Biochemist: The target is a bacterial winged helix-turn-helix transcriptional regulator: MDENNYINGNGNWTFFSNYAHVLVCLAHKPQPTARQMALQVGITERAVQRILARLIEAGVISVEKAGRRNRYTIHRDRRLRHQLESHRTIGEFIQLIDNEDQAGE

The starting design is an antibody Fv, numbered sequentially along each chain: VH: EVQLLESGGGLVQPGGSLRLSCAASGFTFSRFDAGWVRQAPGKGLEWVSSIIGIMGLTYYADSVKGRFTISRDNSKNTLYLQMNSLRAEDTAVYYCAKEREEDENDGFDYWGQGTLVTVSS VL: DIQMTQSPSSLSASVGDRVTITCRASQYIRSFLNWYQQKPGKAPKLLIYSASSLQSGVPSRFSGSGSGTDFTLTISSLQPEDFATYYCQQVHGTALTFGQGTKVEIK

Modelled complex:
């Protein structure tokens, strides 16, 4: 597994936005806190809160109180937003990135 | 296009209270993520408080914790700052400032003109 | 709270000069730093966010650099309208602390 398998890291872009990165974090068990997501994604806790608000407003996730913490539910059966992506679901997208489906053989 | 207008400043004695308001227009957000930044005469900027997110998380500078309360009414696009137990060092121009909502970039991208609060006997 | 220290507190320069203002954080803040410009009697204006990203509508003579604890705002060729006070602000913590300001005066 050499460095040659990686795309050139020059520049400040990625294929997936931090919206996608937060969404994938929310799929982890146990579900991380906003602070933990901020550390994993490499953004501020404020930025995580703004992303979560946008995802709730768009109907991608919902939130409820669970004791002292917020618990988020991902609506996996809903479709992706962009016309080029809308034949796929949120759940399918998470599986692509999160690598949960494919234990190697 | 985004406009912020503060009101409620004035002269008050130490130990008194004031409530500042900030009316926002020119945007159609479902929530109003914003804060207060103050500037004492001839001095620099000091962040005071913010309220953000769908759940309305609040943050305060140590200098105002327990005395000031930030709140908002998203249906009116209005931000509030309740200031209690005012001290002479709270004398400042208070700016309402909107936090950035584009992507993951933090900062205050729109500011009001400010409202003066003077705390003196 | 994270302390932000600006240098210098004031400076004088001529039109066309390269101006450099520094900002130091009391702890590691990655690149979570903004720069603002404030002209007398007016509200501050965001210039630079995320240490080096130029806000829309800000002239390209303004640039920011640095990460970690040491940050720099540069004006590559000072213009008469750049007379103002400049503030850095960290946005890493829950408190959004400003530096004490740097006043730029035109000779």
């Amino acid at each position: 597994m050499d460095e040659n398998n990686y795309i050139n890291g020059n520049g400040n872009w990625t294929f997936f936005s931090n919206y996608a990165h937060v969404l994938v974090c929310l799929a982890h068990k146990p579900q991380p806190t906003a602070r933990q997501m901020a550390l994993q994604v490499g953004i501020t806790e404020r930025a995580v809160q703004r992303i979560l608000a946008r995802l709730i407003e768009a109907g991608v996730i919902s939130v409820e109180k669970a004791g002292r913490r917020n618990r988020y539910t991902i609506h996996r059966d809903r479709r992706l937003r962009h016309q080029l992506e809308s034949h796929r679901t949120i759940g399918e997208f998470i599986q692509l990135i999160d690598n949960e489906d494919q234990a190697g053989e | 296009e985004v406009q912020l207008l503060e009101s409620g400043g004035g002269l008050v004695q130490p130990g008194g209270s004031l409530r500042l308001s900030c009316a926002a227009s020119g945007f159609t957000f479902s929530r109003f993520d914003a804060g207060w930044v103050r500037q004492a005469p001839g001095k620099g900027l000091e962040w005071v408080s913010s309220i953000i997110g769908i759940m309305g998380l609040t943050y305060y500078a140590d200098s105002v914790k327990g005395r000031f309360t930030i709140s908002r009414d998203n249906s009116k696009n209005t931000l509030y700052l309740q200031m209690n137990s005012l001290r002479a060092e709270d004398t400042a121009v208070y700016y309402c400032a909107k936090e950035r909502e584009e992507d993951e970039n933090d900062g205050f991208d729109y500011w009001g003109q400010g409202t003066l609060v003077t705390v003196s006997s | 709270d994270i302390q932000m220290t600006q240098s210098p507190s004031s400076l004088s320069a001529s039109v066309g000069d390269r101006v450099t203002i520094t900002c130091r954080a009391s702890q590691y803040i990655r690149s979570f730093l903004n720069w603002y410009q404030q002209k007398p009697g007016k509200a501050p204006k965001l210039l630079i966010y995320s240490a080096s990203s130029l806000q829309s509508g800000v002239p390209s003579r303004f640039s920011g650099s640095g990460s970690g604890t040491d940050f720099t705002l540069t004006i590559s060729s000072l213009q008469p309208e750049d007379f103002a006070t400049y503030y850095c602000q960290q946005v890493h913590g829950t408190a959004l602390t400003f530096g004490q300001g740097t006043k730029v005066e035109i000779k």

How does it sit?

Structural biologist: Every structure and binding effect here is computed; none comes from experiment. Binder residues are marked VH or VL, and the rest are the target's. The Fv covers a helix carrying Arg46, Arg50 and Arg54, plus the preceding loop. VH Glu99 pairs with Arg46 and Arg50, and VH Asp106 with Arg50. CDR-H2 lies along the helix, while VL Phe32 rests on the loop's Ile43 and Thr44.

Biochemist: What do VH Arg31→Gln and VH Arg100→Ser do?

Structural biologist: The predicted effect is neutral. VH Arg31's salt bridge to Glu57 disappears, but so does its like-charge encounter with Arg54. VH position 100 loses a backbone hydrogen bond to Arg50, while VH Asp33 gains a salt bridge there. The changes may cancel.

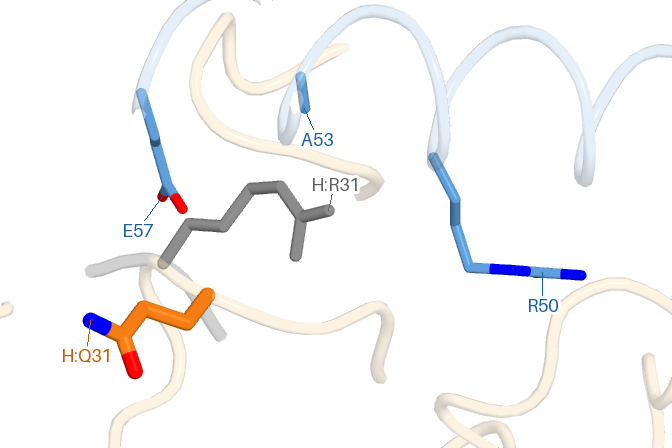
VH Arg31→Gln near Arg50, Ala53 and Glu57, with the old side chain gray, the new one orange and target residues blue. These views use one predicted model apiece and draw its polar contacts as dashes; the discussion ignores those that don't recur across predictions.

Biochemist: And VH Ile54→Val with VL Leu96→Ile?

Structural biologist: The predicted effect is negative, with no reliable pose. VH Ile54 lies against Ala53 and Ile56, and VL Leu96 against Arg46. Shortening one or rebranching the other could loosen that fit.

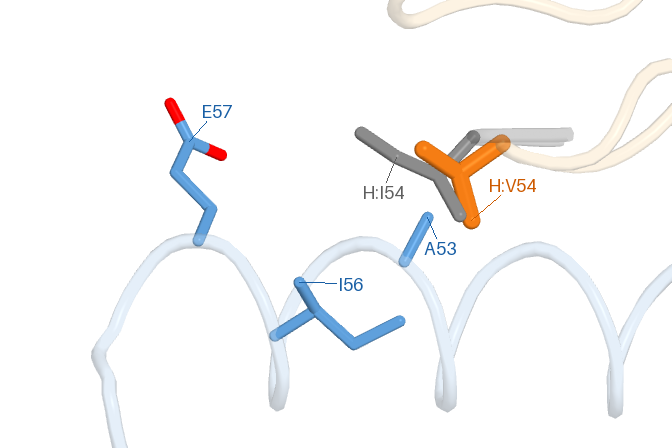
VH Ile54→Val beside Ala53, Ile56 and Glu57.

Biochemist: What about VH Glu104→Lys with VL Thr94→Asp?

Structural biologist: This mutant's predicted effect is negligible. The glutamate nestles against Asn18, Ile43 and Ile51; lysine only grazes that area. VL Asp94 approaches the like-charged Glu45 but keeps the backbone hydrogen bond to Arg46. The contacts don't explain this tolerance.

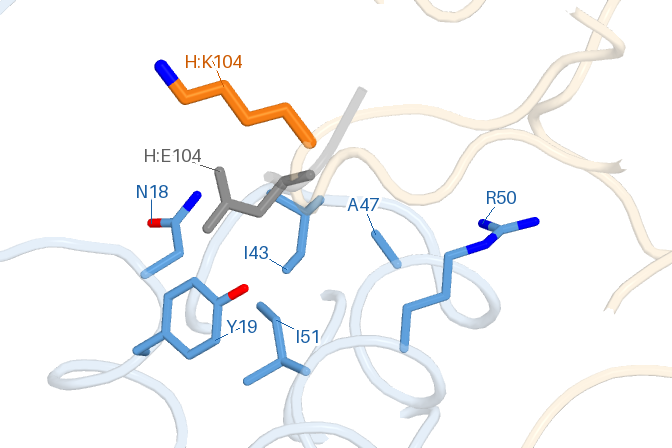
VH Glu104→Lys among Asn18, Ile43 and Ile51.

Biochemist: How does VH Ser30→Thr with VH Glu99→Ser fare?

Structural biologist: It has a negative predicted effect, and its placement is uncertain. VH Ser30 hydrogen-bonds to Glu57, which threonine could in principle also do. Serine at VH 99 cannot replace the salt bridges to Arg46 and Arg50, making that the likelier cause, though it isn't isolated.

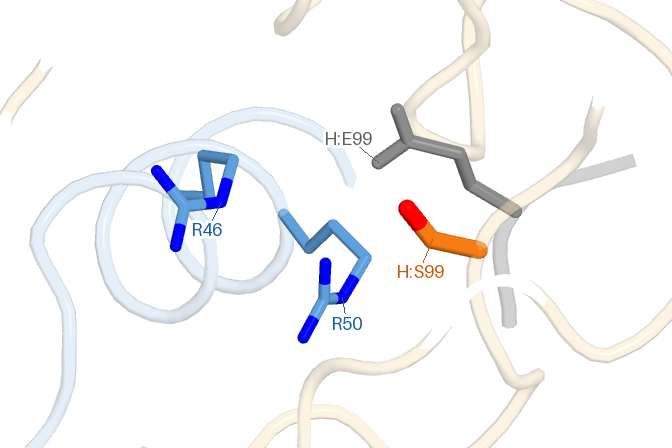
VH Glu99→Ser with Arg46 and Arg50.

Biochemist: Suppose we take VH Ser50→Trp and VH Glu104→Val?

Structural biologist: The predicted effect is negative, without a dependable pose. VH Ser50 just brushes Arg46, so an indole may not fit. Valine also shortens the side chain facing Ile43 and Ile51, although the mutant with lysine there holds its ground.

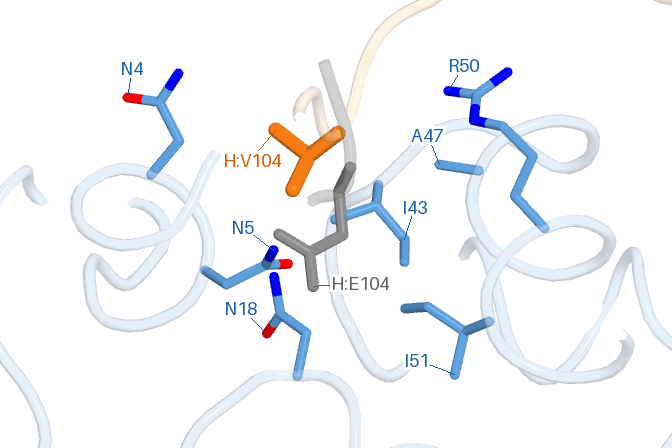
VH Glu104→Val near Asn18, Ile43 and Ile51.

Biochemist: What comes of VH Ser30→Arg with VH Asn105→Gly?

Structural biologist: A positive predicted effect, so this becomes the working design. VH Arg30 gives up serine's hydrogen bond to Glu57, and VH 105 skims Arg50 before and after. Glycine may let CDR-H3 settle differently: a backbone hydrogen bond to Arg50 now comes from VH Glu102 instead of VH Arg100.

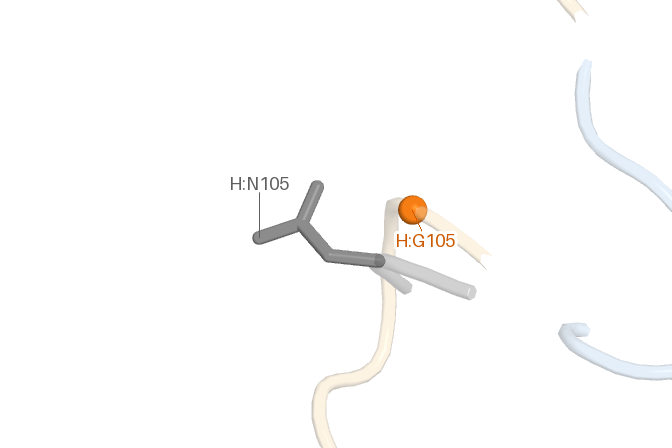
VH Asn105→Gly, with no target residue near enough to draw.

Biochemist: Now VH Met55→Tyr, VH Glu102→Trp and VL Phe32→Val?

Structural biologist: The predicted effect is strongly negative, and no pose is trustworthy. The original residues contact Val63, Arg50 and the Ile43–Thr44 loop, respectively. Added aromatic bulk, a lost acid near arginines or thinner loop coverage could each contribute.

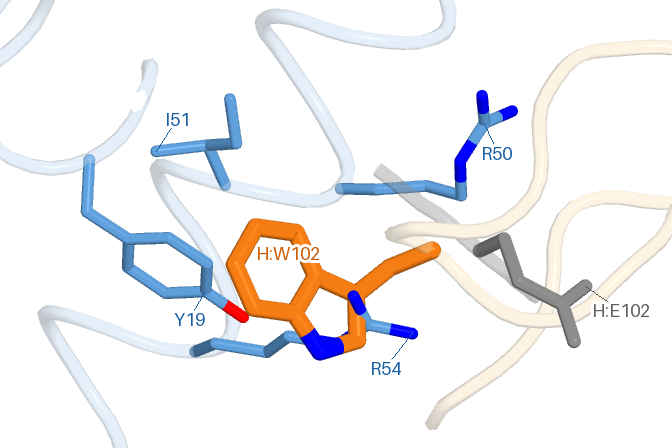
VH Glu102→Trp laid onto the working design's pose, near Tyr19, Arg50 and Arg54.

Biochemist: And VH Asp33→Trp with VH Glu99→Arg?

Structural biologist: Here the predicted effect is strongly negative, with no convincing placement. Both acids pair with Arg50, and VH Glu99 also with Arg46. Removing them and introducing a positive charge probably turns attraction into repulsion.

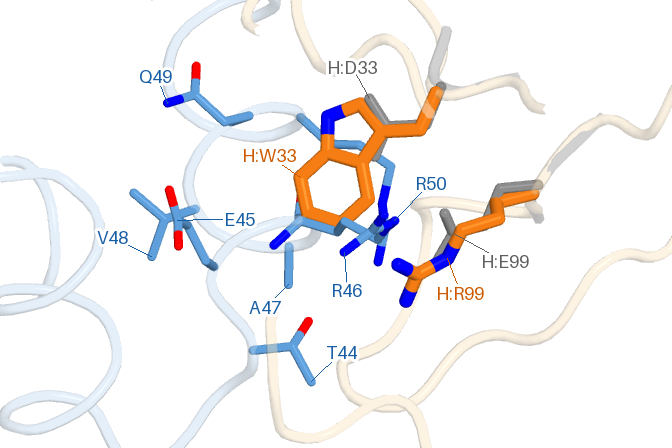
VH Asp33→Trp and VH Glu99→Arg laid onto the working design's pose, near Arg46 and Arg50.

Biochemist: What happens with VH Arg100→Tyr and VH Asp103→Tyr?

Structural biologist: The predicted effect is negative, leaving the pose unresolved. VH Arg100 hardly reaches Arg50, but VH Asp103 hydrogen-bonds to Tyr19 and forms a salt bridge with Arg54. Tyrosine cannot supply that charge, which may explain the loss.

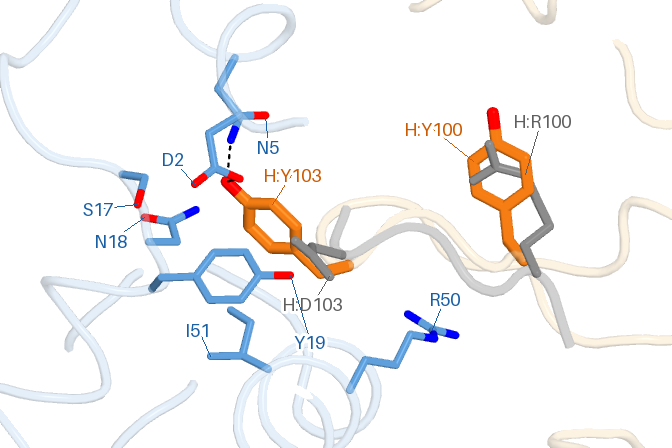
VH Asp103→Tyr and VH Arg100→Tyr near Tyr19, Arg50 and Ile51.

Biochemist: How about VH Ile52→Leu with VH Glu101→Asp?

Structural biologist: The predicted effect is positive, and both edits join the working design. Leucine stays against Arg46 but leaves Gln49. The shorter acid keeps its backbone hydrogen bond to Arg54 and adds a salt bridge, plausibly part of the gain. VL Thr94 also picks up a hydrogen bond to Glu45.

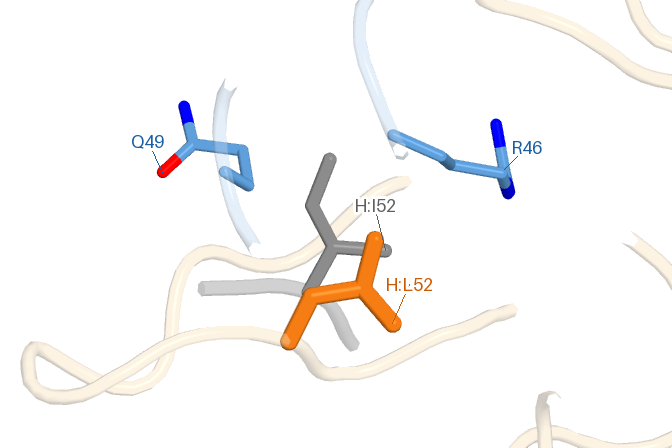
VH Ile52→Leu beside Arg46 and Gln49.

Biochemist: What of VL Arg30→Asn and VL Val91→Ser?

Structural biologist: Their predicted effect is positive, so both carry forward. Asparagine touches Gly42 less than arginine does, and VL 91 remains marginal to Thr44. No new contact explains this, though shedding positive charge may suit an arginine-rich surface.

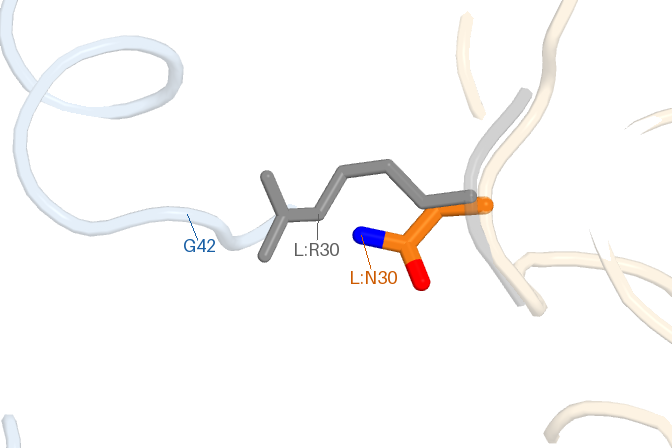
VL Arg30→Asn next to Gly42.

Biochemist: Consider VH Met55→His, VH Asp103→Glu and VL Thr94→Asp.

Structural biologist: The predicted effect is strongly negative, with no credible pose. Histidine replaces a flexible chain lying on Val63 and Lys65, and glutamate lengthens the acid fitted to Tyr19 and Arg54. Aspartate sets a negative charge where threonine now hydrogen-bonds to Glu45. That edit appears in an earlier neutral mutant, so blame is hard to assign.

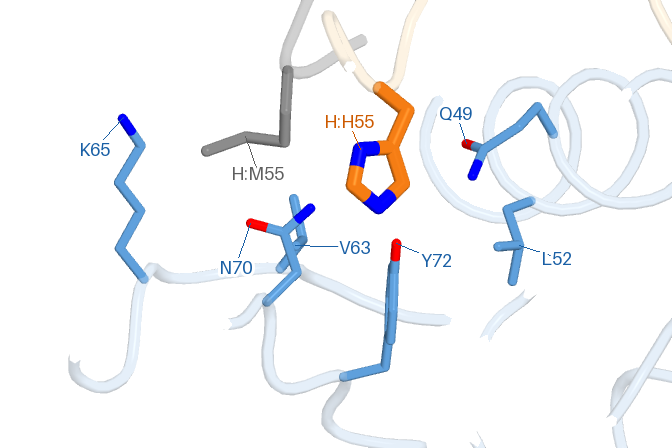
VH Met55→His laid onto the working design's pose, near Val63 and Lys65.

Biochemist: And VH Tyr59→Phe with VH Gly105→Leu?

Structural biologist: The pair gives a strongly negative predicted effect and cannot be placed reliably. Phenylalanine lacks the hydroxyl for VH Tyr59's hydrogen bond to Glu45. VH Gly105 by now makes a backbone hydrogen bond to Arg50, and leucine may crowd or reshape that loop.

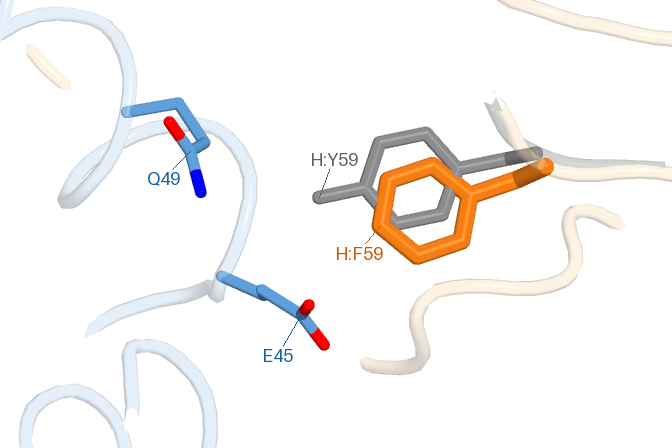
VH Tyr59→Phe laid onto the working design's pose, near Glu45 and Gln49.

Biochemist: What follows from VH Asp33→Trp with VH Asp106→Trp?

Structural biologist: A strongly negative predicted effect. VH Asp33 has no stable contact in this working design, whereas tryptophan lies against Arg46 and Gln49 and hydrogen-bonds to Arg46's backbone. VH Trp106 still touches Thr44 but loses the hydrogen bond to it and the salt bridge to Arg50. Extra packing apparently cannot offset the lost acids.

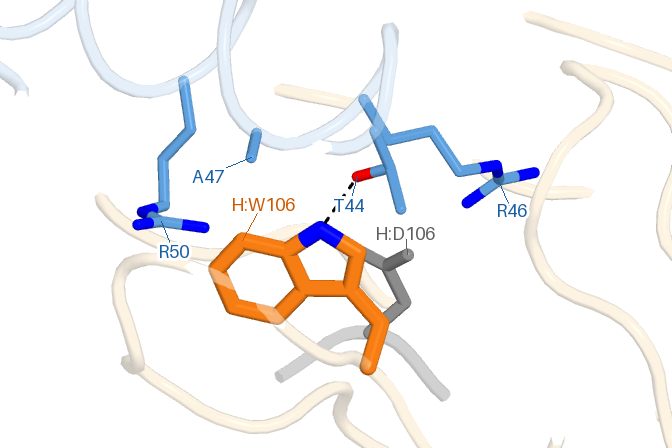
VH Asp106→Trp among Thr44, Arg46 and Arg50.

Biochemist: What about VH Tyr59→Lys with VL Gly93→Phe?

Structural biologist: The predicted effect is strongly negative, and the pose is doubtful. Lysine might pair with tyrosine's partner Glu45, but brings positive charge near Arg46. VL Gly93 just skirts Arg35 and Arg46, where a ring may lack room.

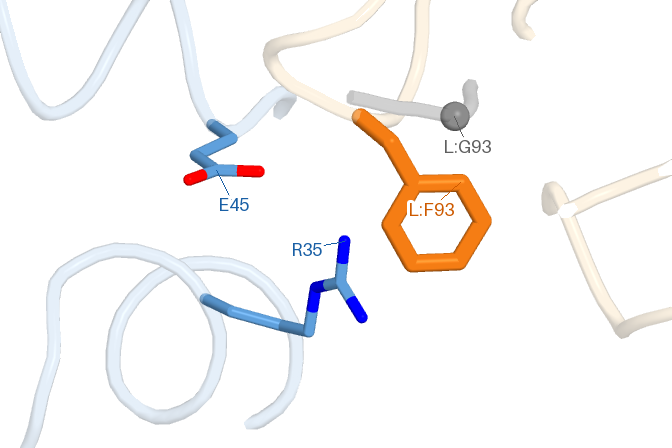
VL Gly93→Phe near Arg35 and Glu45.

Biochemist: And VH Phe32→Tyr, VL His92→Met and VL Thr94→Ile?

Structural biologist: The predicted effect is positive, and all are kept. Neither residue at VH 32 holds a target contact. VL Met92 trades histidine's backbone hydrogen bond to Arg35 for nonpolar contact with Ala38 and Leu39, plus a main-chain hydrogen bond with Glu45. VL Ile94 loses the hydrogen bond to Glu45 but lies against it and Arg46, keeping its backbone bond to the latter. The pose shifts: VH Asp33 pairs with Arg50 again, VH Met55 moves onto Ala53 and Arg54, and VH Arg31 leaves Glu57. Better hydrophobic fit may contribute, but no edit is isolated.

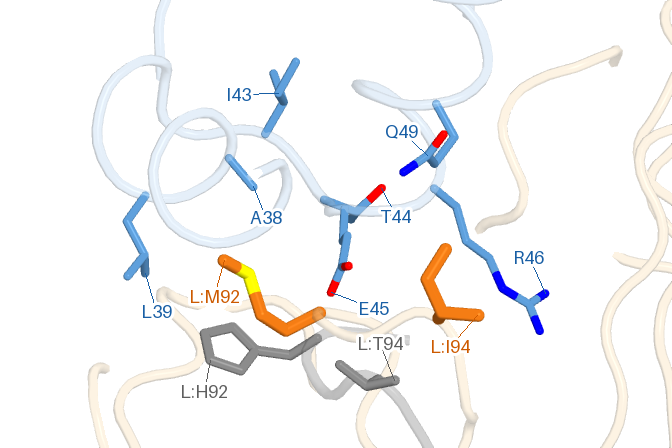
VL His92→Met and VL Thr94→Ile with Ala38, Leu39, Glu45 and Arg46.

Biochemist: Which design is best overall?

Structural biologist: That one, with a confidently modelled interface and a strongly positive predicted effect relative to the start. It carries VH Arg30, Tyr32, Leu52, Asp101 and Gly105, with VL Asn30, Ser91, Met92 and Ile94.

Its sequence is: VH: EVQLLESGGGLVQPGGSLRLSCAASGFTFRRYDAGWVRQAPGKGLEWVSSILGIMGLTYYADSVKGRFTISRDNSKNTLYLQMNSLRAEDTAVYYCAKERDEDEGDGFDYWGQGTLVTVSS VL: DIQMTQSPSSLSASVGDRVTITCRASQYINSFLNWYQQKPGKAPKLLIYSASSLQSGVPSRFSGSGSGTDFTLTISSLQPEDFATYYCQQSMGIALTFGQGTKVEIK

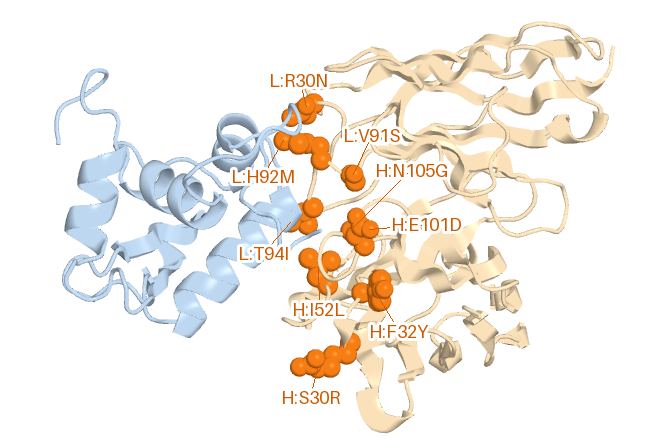
The final complex, with the target pale blue, the binder pale orange and side chains that differ from the start as orange spheres.

Biochemist: So what does this target want from a binder?

Structural biologist: The predictions favor acids facing its arginines: VH Glu99 for Arg46, VH Asp33 for Arg50, and VH Asp103 for Arg50 and Arg54. Around them they favor aliphatic side chains, with VH Leu52, VL Ile94 and VL Leu96 against Arg46, and VH Met55 and VH Leu57 over Ala53. VL Met92 and VL Tyr28 cover Leu39, and the ring of VL Phe32 covers the Gly42–Thr44 loop. VH Ser50 and VL Gln27 add hydrogen bonds to Arg46 and Arg35.

They disfavor removing or reversing those acids, replacing VH Tyr59 or VH Asp106, and putting bulk at small positions such as VH Ser50, VH Gly105 and VL Gly93. Because every mutant combines edits, these are inferred preferences rather than rules for single residues.